# Reading mutations in an antibody against a pentapeptide repeat protein

The target is a pentapeptide repeat-containing protein from Hyphomicrobiales.

Target sequence: MAPFFLGNTFLPAFREANLEGADFSHCNVKTSDFSRANLALATFFGSAIDAAVFDGADLTGTIFEGASAFGYVFGKGELPPR

Starting antibody Fv, with heavy and light chains each numbered sequentially: VH: QVQLQESGPGLVKPSETLSLTCTVSGGSAKRTYYLWGWIRQPPGKGLEWIGSITKSGSPNYNPSLKSRVTISVDTSKNQFSLKMNSMTAADTAVYYCARIEVIFPRGLRKPALKFIDYWGQGTLVTVSS VL: QSALTQPPSVSGAPGQRVAISCTGSSANIGNSEGIHWYQQLPRTAPKLLIYGGNKRASGVPDRFSGSQSGTSASLVITGLQPEDEADYFCQSVDDSNNVLVFGTGTKVTVL

Structure prediction before any mutation:
């Protein structure tokens, strides 16, 4: 699968953003800053999350199954370190 | 404390498929990321990583072996397995299953540490000519 | 898969200090967050000694220590004891291929 290169930026809009239910499936969000964002019920299924920041984010019900960081692929119910 | 035990035939004919199973007992479910892996060691020689798999079934293989290796997991049986096709005498080795611990010491900011915290006992597989 | 280079053997008398080097290329050690070390006693499986360059695994005596700088790592055994006679392997991760890379192995002989 060729990467669909759109999410490889730090955007201040993601910091503290309301992203409840957002669909980042199969997105490249490497290095994106989601600090203190509301990501409740969002999905990162199959996404690349290397160097993404989730400090203080609400990850209630957030899906990371299939997301990858540095060669580790997250399983069902696993959350990335914050 | 985790125990890993390899099982499978110790003798394989040339060109046939090796099939090994690793049974996992004990262990910690809390807050640690793991991969399940296979490593081999030819008699008197060094260690070669074959590949690994996540609990959810996402494998990763040594590129030099990828064309003939399949690793799978059966979480209902606490087992994971190795199949290696087209065996030759050069594949004679002790085969180890392993748990690979993954630590993100700086969260996602830096690459993870990946190391084997538990090894199986090892099983010798001989490929007879 | 490239191997990490270790000396084939080192030796020391009981009570002495021995050091085992582990040298890679910039492609495999330079991208690693840490070098890990395993002890393999005769006719046994390897066992984790050191991870992350300098952290001892549970139950490992403090006479085993690790350090890392640049493209090199070192395992030091102080107060060498007869039961330390074993093969020692370093290990890194080659992030470009996401593979574990082992050192060539060092046999420690206690004189």

All structures and binding effects described here are computed predictions, not measurements.

## Heavy T54S/L108I

Is heavy T54S/L108I predicted to bind more strongly than its parent, the starting design?

Prediction: No, about equally, so the parent stays. In CDR-H2, T54 rests against target V73, which the smaller serine only grazes. In CDR-H3, L108 nestles among target I49, F54, P80 and P81 and forms a backbone hydrogen bond with A51. Isoleucine keeps all of this and also reaches target A52 and A69, suggesting that this hydrophobic patch accepts either aliphatic shape.

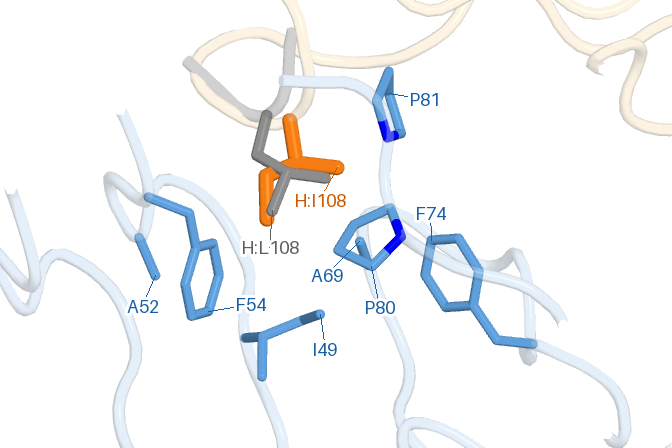
Heavy L108I with target I49, F54, P80 and P81, showing the old side chain in gray, the new one in orange and the target in blue. Here and below, any dashes link polar atoms that lie close in one sampled model; the text follows the consensus of the predictions, so the two can differ.

## Heavy V102Y/L108E

Does heavy V102Y/L108E tighten or loosen the modelled complex?

Prediction: It loosens it greatly, and the mutant cannot be placed reliably on the target. In the parent, V102 of CDR-H3 lies against target Y72. Tyrosine may crowd that ring, while glutamate at 108 would bring a charge into the hydrophobic patch. Either could be responsible.

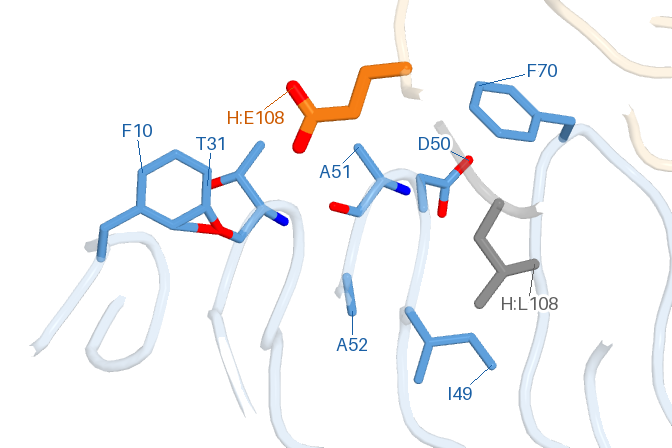
Heavy L108E laid onto the parent's pose, with target I49, D50, A51 and A52.

## Heavy L35M/L108Q

How does predicted binding respond to heavy L35M/L108Q?

Prediction: It is severely impaired, and the binding geometry becomes uncertain. L35 in CDR-H1 also supports target Y72, and methionine is a more flexible substitute. Glutamine at 108 is uncharged but polar, so it probably suits target I49 and F54 poorly, though the two effects cannot be separated.

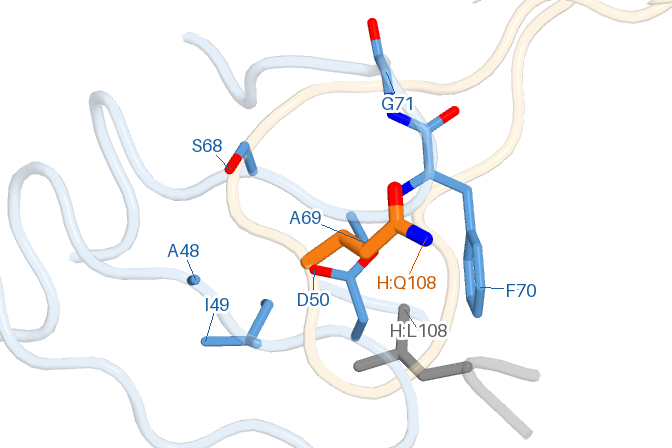
Heavy L108Q laid onto the parent's pose, with target I49, D50, A69 and F70.

## Heavy Y33I/G107Y

Could heavy Y33I/G107Y boost the expected affinity?

Prediction: No, it likely reduces it sharply, and no dependable pose emerges. The parent's Y33 in CDR-H1 touches target Y72, F74 and P81 and hydrogen-bonds to the L79 backbone. Isoleucine has neither its ring nor its hydroxyl. G107 merely brushes target P81, but replacing glycine may restrict the bend of CDR-H3 beside L108.

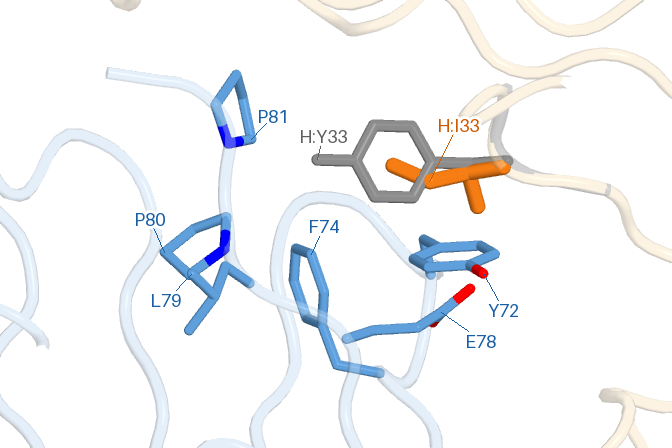
Heavy Y33I laid onto the parent's pose, with target Y72, F74, L79 and P81.

## Heavy V102D/P111A

Is heavy V102D/P111A a stronger predicted binder than the parent?

Prediction: No, far weaker, with its placement unresolved. Aspartate puts a charge where valine gives target Y72 a nonpolar neighbour. Alanine removes the CDR-H3 proline ring that sits against target F70, and may also relax the loop. Both changes plausibly deprive an aromatic target residue of cover.

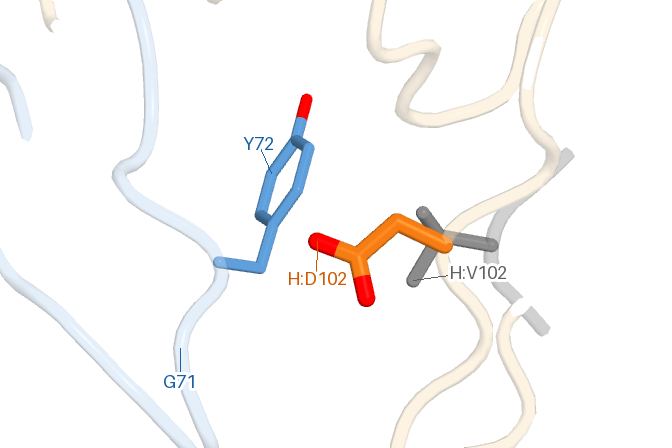
Heavy V102D laid onto the parent's pose, with target G71 and Y72.

## Heavy T54W/G107R

In the model, does heavy T54W/G107R tighten or loosen the complex?

Prediction: It loosens it drastically, leaving no trustworthy arrangement. Tryptophan may be too large for the space that threonine occupies beside target V73. Arginine again takes away the backbone freedom of G107 and adds a long, charged side chain near target P81. Neither mutation is tested alone.

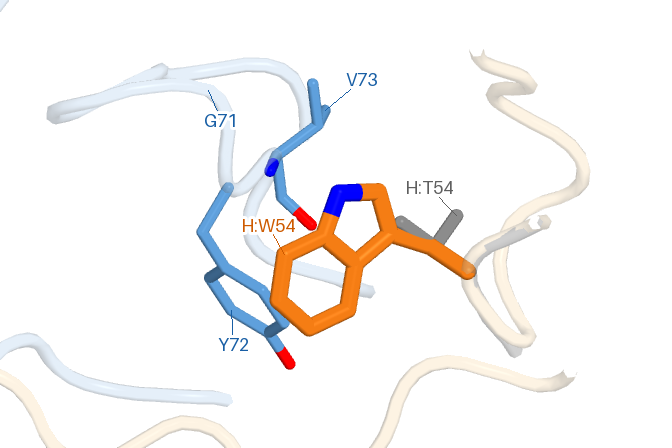
Heavy T54W laid onto the parent's pose, with target G71, Y72 and V73.

## Heavy Y33T/L35M

What is the computed binding outcome of heavy Y33T/L35M?

Prediction: Heavily impaired binding, without a well-defined pose. Both positions contact target Y72 in the parent, and threonine is probably too short to span Y72, F74 and P81 as tyrosine does. L35M has now appeared twice in much weaker mutants, but each time alongside another plausible cause.

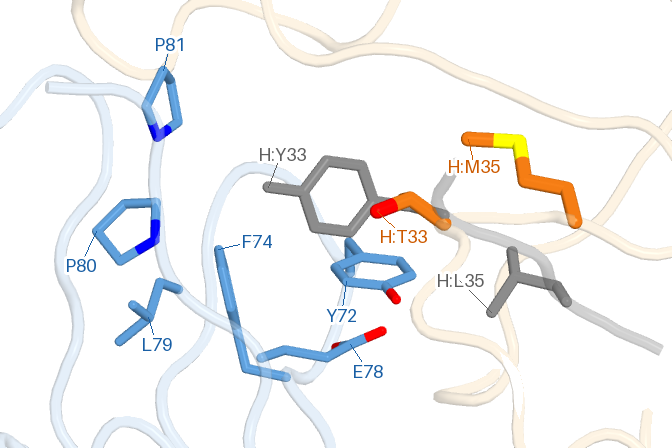
Heavy Y33T/L35M with target Y72, F74, L79 and P81.

## Heavy Y33F/K110Y

Could heavy Y33F/K110Y raise the predicted affinity?

Prediction: No, it likely stays level, and the parent is retained. Phenylalanine loses the hydrogen bond to target L79 but preserves the contacts with Y72, F74 and P81. Set beside the isoleucine and threonine mutants, this suggests that the ring matters more than the hydroxyl. At CDR-H3 position 110, tyrosine skims target F70 just as lysine does, while neighbouring heavy R109 gains contact with target V53.

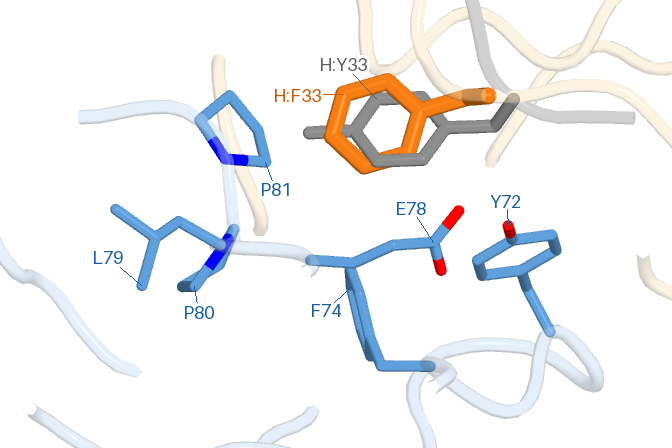
Heavy Y33F with target Y72, F74, L79 and P81.

## Heavy G107I/P111W

Is heavy G107I/P111W expected to bind more strongly than the parent?

Prediction: No, much more weakly, and the model cannot settle on a complex. Glycine near target P81 and proline against target F70 both have unusual backbone preferences. Replacing them with bulky residues may distort the loop that presents heavy L108, however attractive more hydrophobic surface might seem.

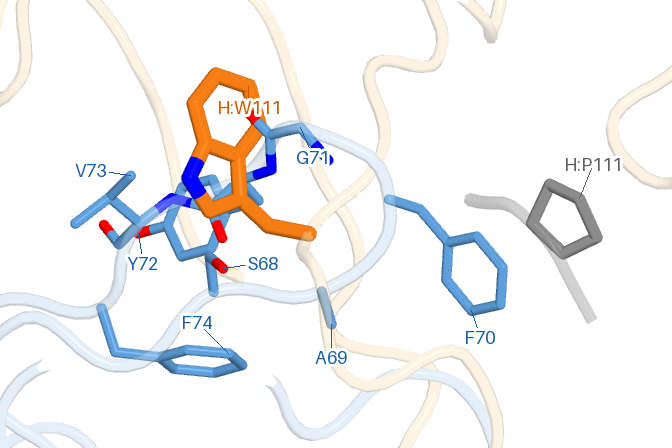
Heavy P111W laid onto the parent's pose, with target A69, F70, G71 and Y72.

## Heavy F104R/P111A

Does heavy F104R/P111A tighten or loosen the computed complex?

Prediction: It loosens it, and the pose is uncertain. F104 in CDR-H3 shares target Y72, F74 and P81 with heavy Y33. Arginine trades its ring for a flexible, charged group that probably fits this cluster less well. The loss of proline against target F70 may contribute too.

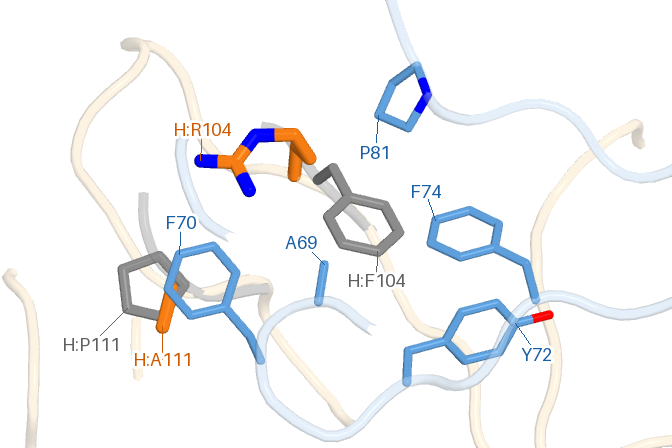
Heavy F104R/P111A laid onto the parent's pose, with target F70, Y72, F74 and P81.

## Heavy Y33F/K114T

How would you characterise predicted binding for heavy Y33F/K114T?

Prediction: Essentially unchanged, so the starting design remains the parent. Phenylalanine again keeps the ring contacts, now also touching target E78, and gives up the bond to L79. K114 in CDR-H3 hydrogen-bonds to the target F70 backbone, whereas threonine makes no lasting contact. Neither hydrogen bond appears essential here.

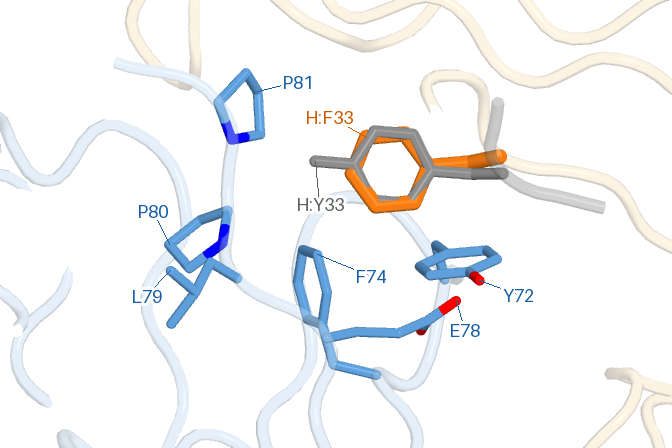
Heavy Y33F with target Y72, F74, E78 and P81.

## Heavy K110I with light N31D

Could heavy K110I with light N31D boost the modelled affinity?

Prediction: Yes, it likely does, and this mutant becomes the parent. Isoleucine, like lysine, only grazes target F70. Light position 31 in CDR-L1 has no persistent target contact before or after, and light N98 actually eases away from target G71. The contacts do not explain the gain.

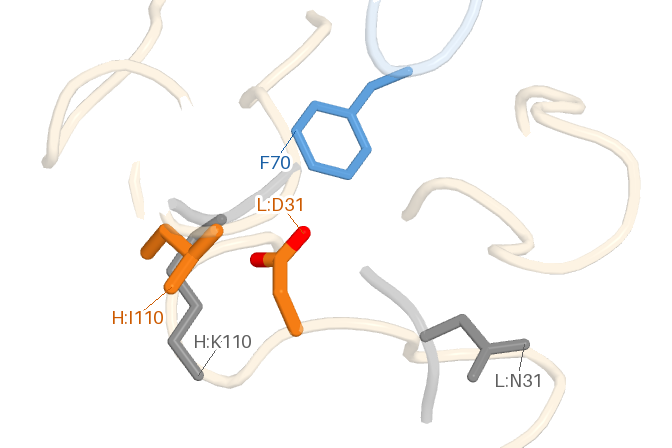
Heavy K110I and light N31D with target F70.

## Heavy T32D with light N98H

Is the mutant combining heavy T32D and light N98H a stronger predicted binder than this parent?

Prediction: Yes, stronger, and both mutations carry forward. In CDR-L3, N98 only brushes target F70 and G71, while histidine settles against both. Its flat ring plausibly covers this loop better. Heavy position 32 in CDR-H1 makes no steady contact as either residue, although an indirect contribution remains possible.

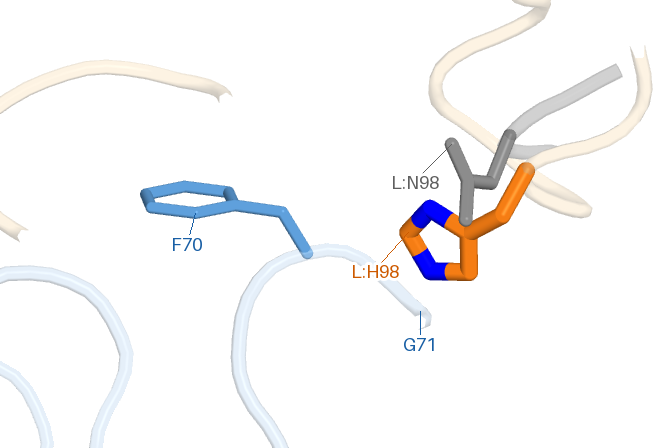
Light N98H with target F70 and G71.

## Heavy K55S/A112P

In the model, does heavy K55S/A112P tighten or loosen the complex?

Prediction: It tightens it, giving a new parent. K55 in CDR-H2 forms a salt bridge with target E78 in the starting design, but by this stage has no stable contact, and serine makes none either. In CDR-H3, proline turns alanine's glancing touch on target F70 into close packing and may stiffen the loop. That is a plausible explanation, though K55S could share the credit.

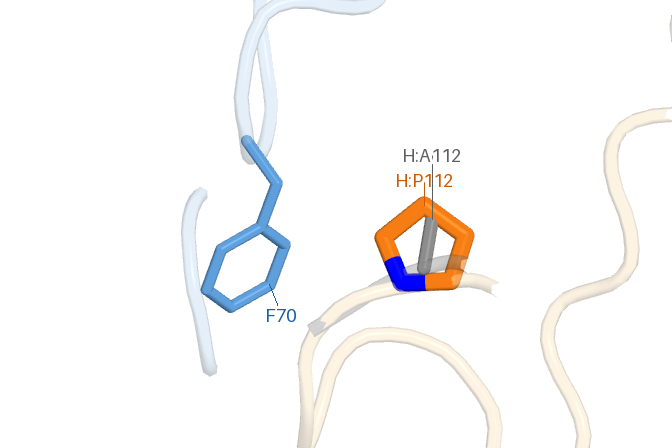
Heavy A112P with target F70.

## Heavy S56D/L108Y

What binding outcome is predicted for heavy S56D/L108Y?

Prediction: Greatly impaired binding, with no reliable placement, so the parent stands. S56 in CDR-H2 lightly touches target V73 and G75, which offer aspartate no positive partner. At 108, tyrosine may be too bulky or too polar for the patch formed by target I49, F54, P80 and P81.

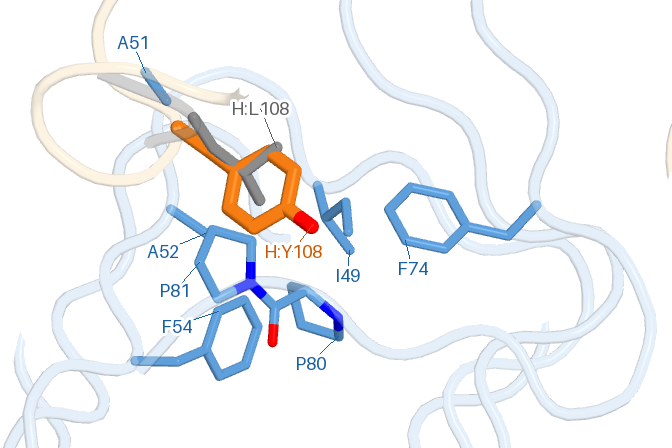
Heavy L108Y with target I49, F54, P80 and P81.

## Heavy Y34H/T54D

Could heavy Y34H/T54D increase the expected affinity?

Prediction: No, it likely lowers it substantially, and neither mutation is kept. CDR-H1 position 34 skims target Y72 as either residue. T54 now only grazes target Y72 and V73, and aspartate retains just the touch on V73.

Elsewhere, heavy S58 loses target V73, heavy R109 loses target V53, and heavy K114 loses its bond to the target F70 backbone. New contacts of heavy F104 with target F74 and heavy L108 with target A51 apparently do not compensate. A charge beside nonpolar V73 may shift the interface, though Y34H could also contribute.

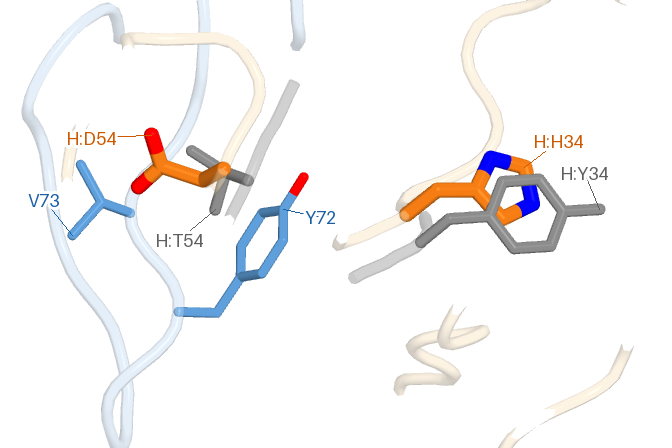
Heavy Y34H/T54D with target Y72 and V73.

## The resulting design

The best design carries heavy T32D/K55S/K110I/A112P and light N31D/N98H. It is predicted to bind far better than the start, with a confidently modelled interface.

Final sequence: VH: QVQLQESGPGLVKPSETLSLTCTVSGGSAKRDYYLWGWIRQPPGKGLEWIGSITSSGSPNYNPSLKSRVTISVDTSKNQFSLKMNSMTAADTAVYYCARIEVIFPRGLRIPPLKFIDYWGQGTLVTVSS VL: QSALTQPPSVSGAPGQRVAISCTGSSANIGDSEGIHWYQQLPRTAPKLLIYGGNKRASGVPDRFSGSQSGTSASLVITGLQPEDEADYFCQSVDDSNHVLVFGTGTKVTVL

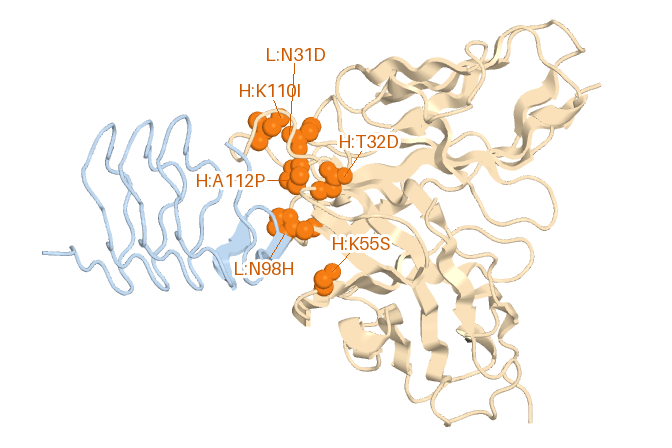
The whole final complex, with the target in pale blue, the binder in pale orange and side chains that differ from the start as orange spheres.

## What this target wants

The predictions favor nonpolar cover around target Y72, F74 and P81: aromatic rings at heavy 33 and 104, supported by aliphatic heavy L35 and V102. They favor leucine or isoleucine at heavy 108, against target I49, F54, P80 and P81 and backbone-bonded to A51. Heavy R109 supplies a salt bridge to target D55, although its importance is untested.

Target F70 and G71 appear to reward closer packing. Heavy P111, heavy P112 and light H98 surround F70 in the final model, where H98 also touches G71 and hydrogen-bonds to the F70 backbone. The hydrogen bonds from heavy Y33 and K114 seem more expendable.

The predictions disfavor polar or bulky residues at heavy 102 and 108, loss of the rings at 33 and 104, and replacement of G107 or P111. Near target V73, they favor small, uncharged residues at heavy 54 and 56. Because every mutant pairs two changes, these preferences are inferences from combinations.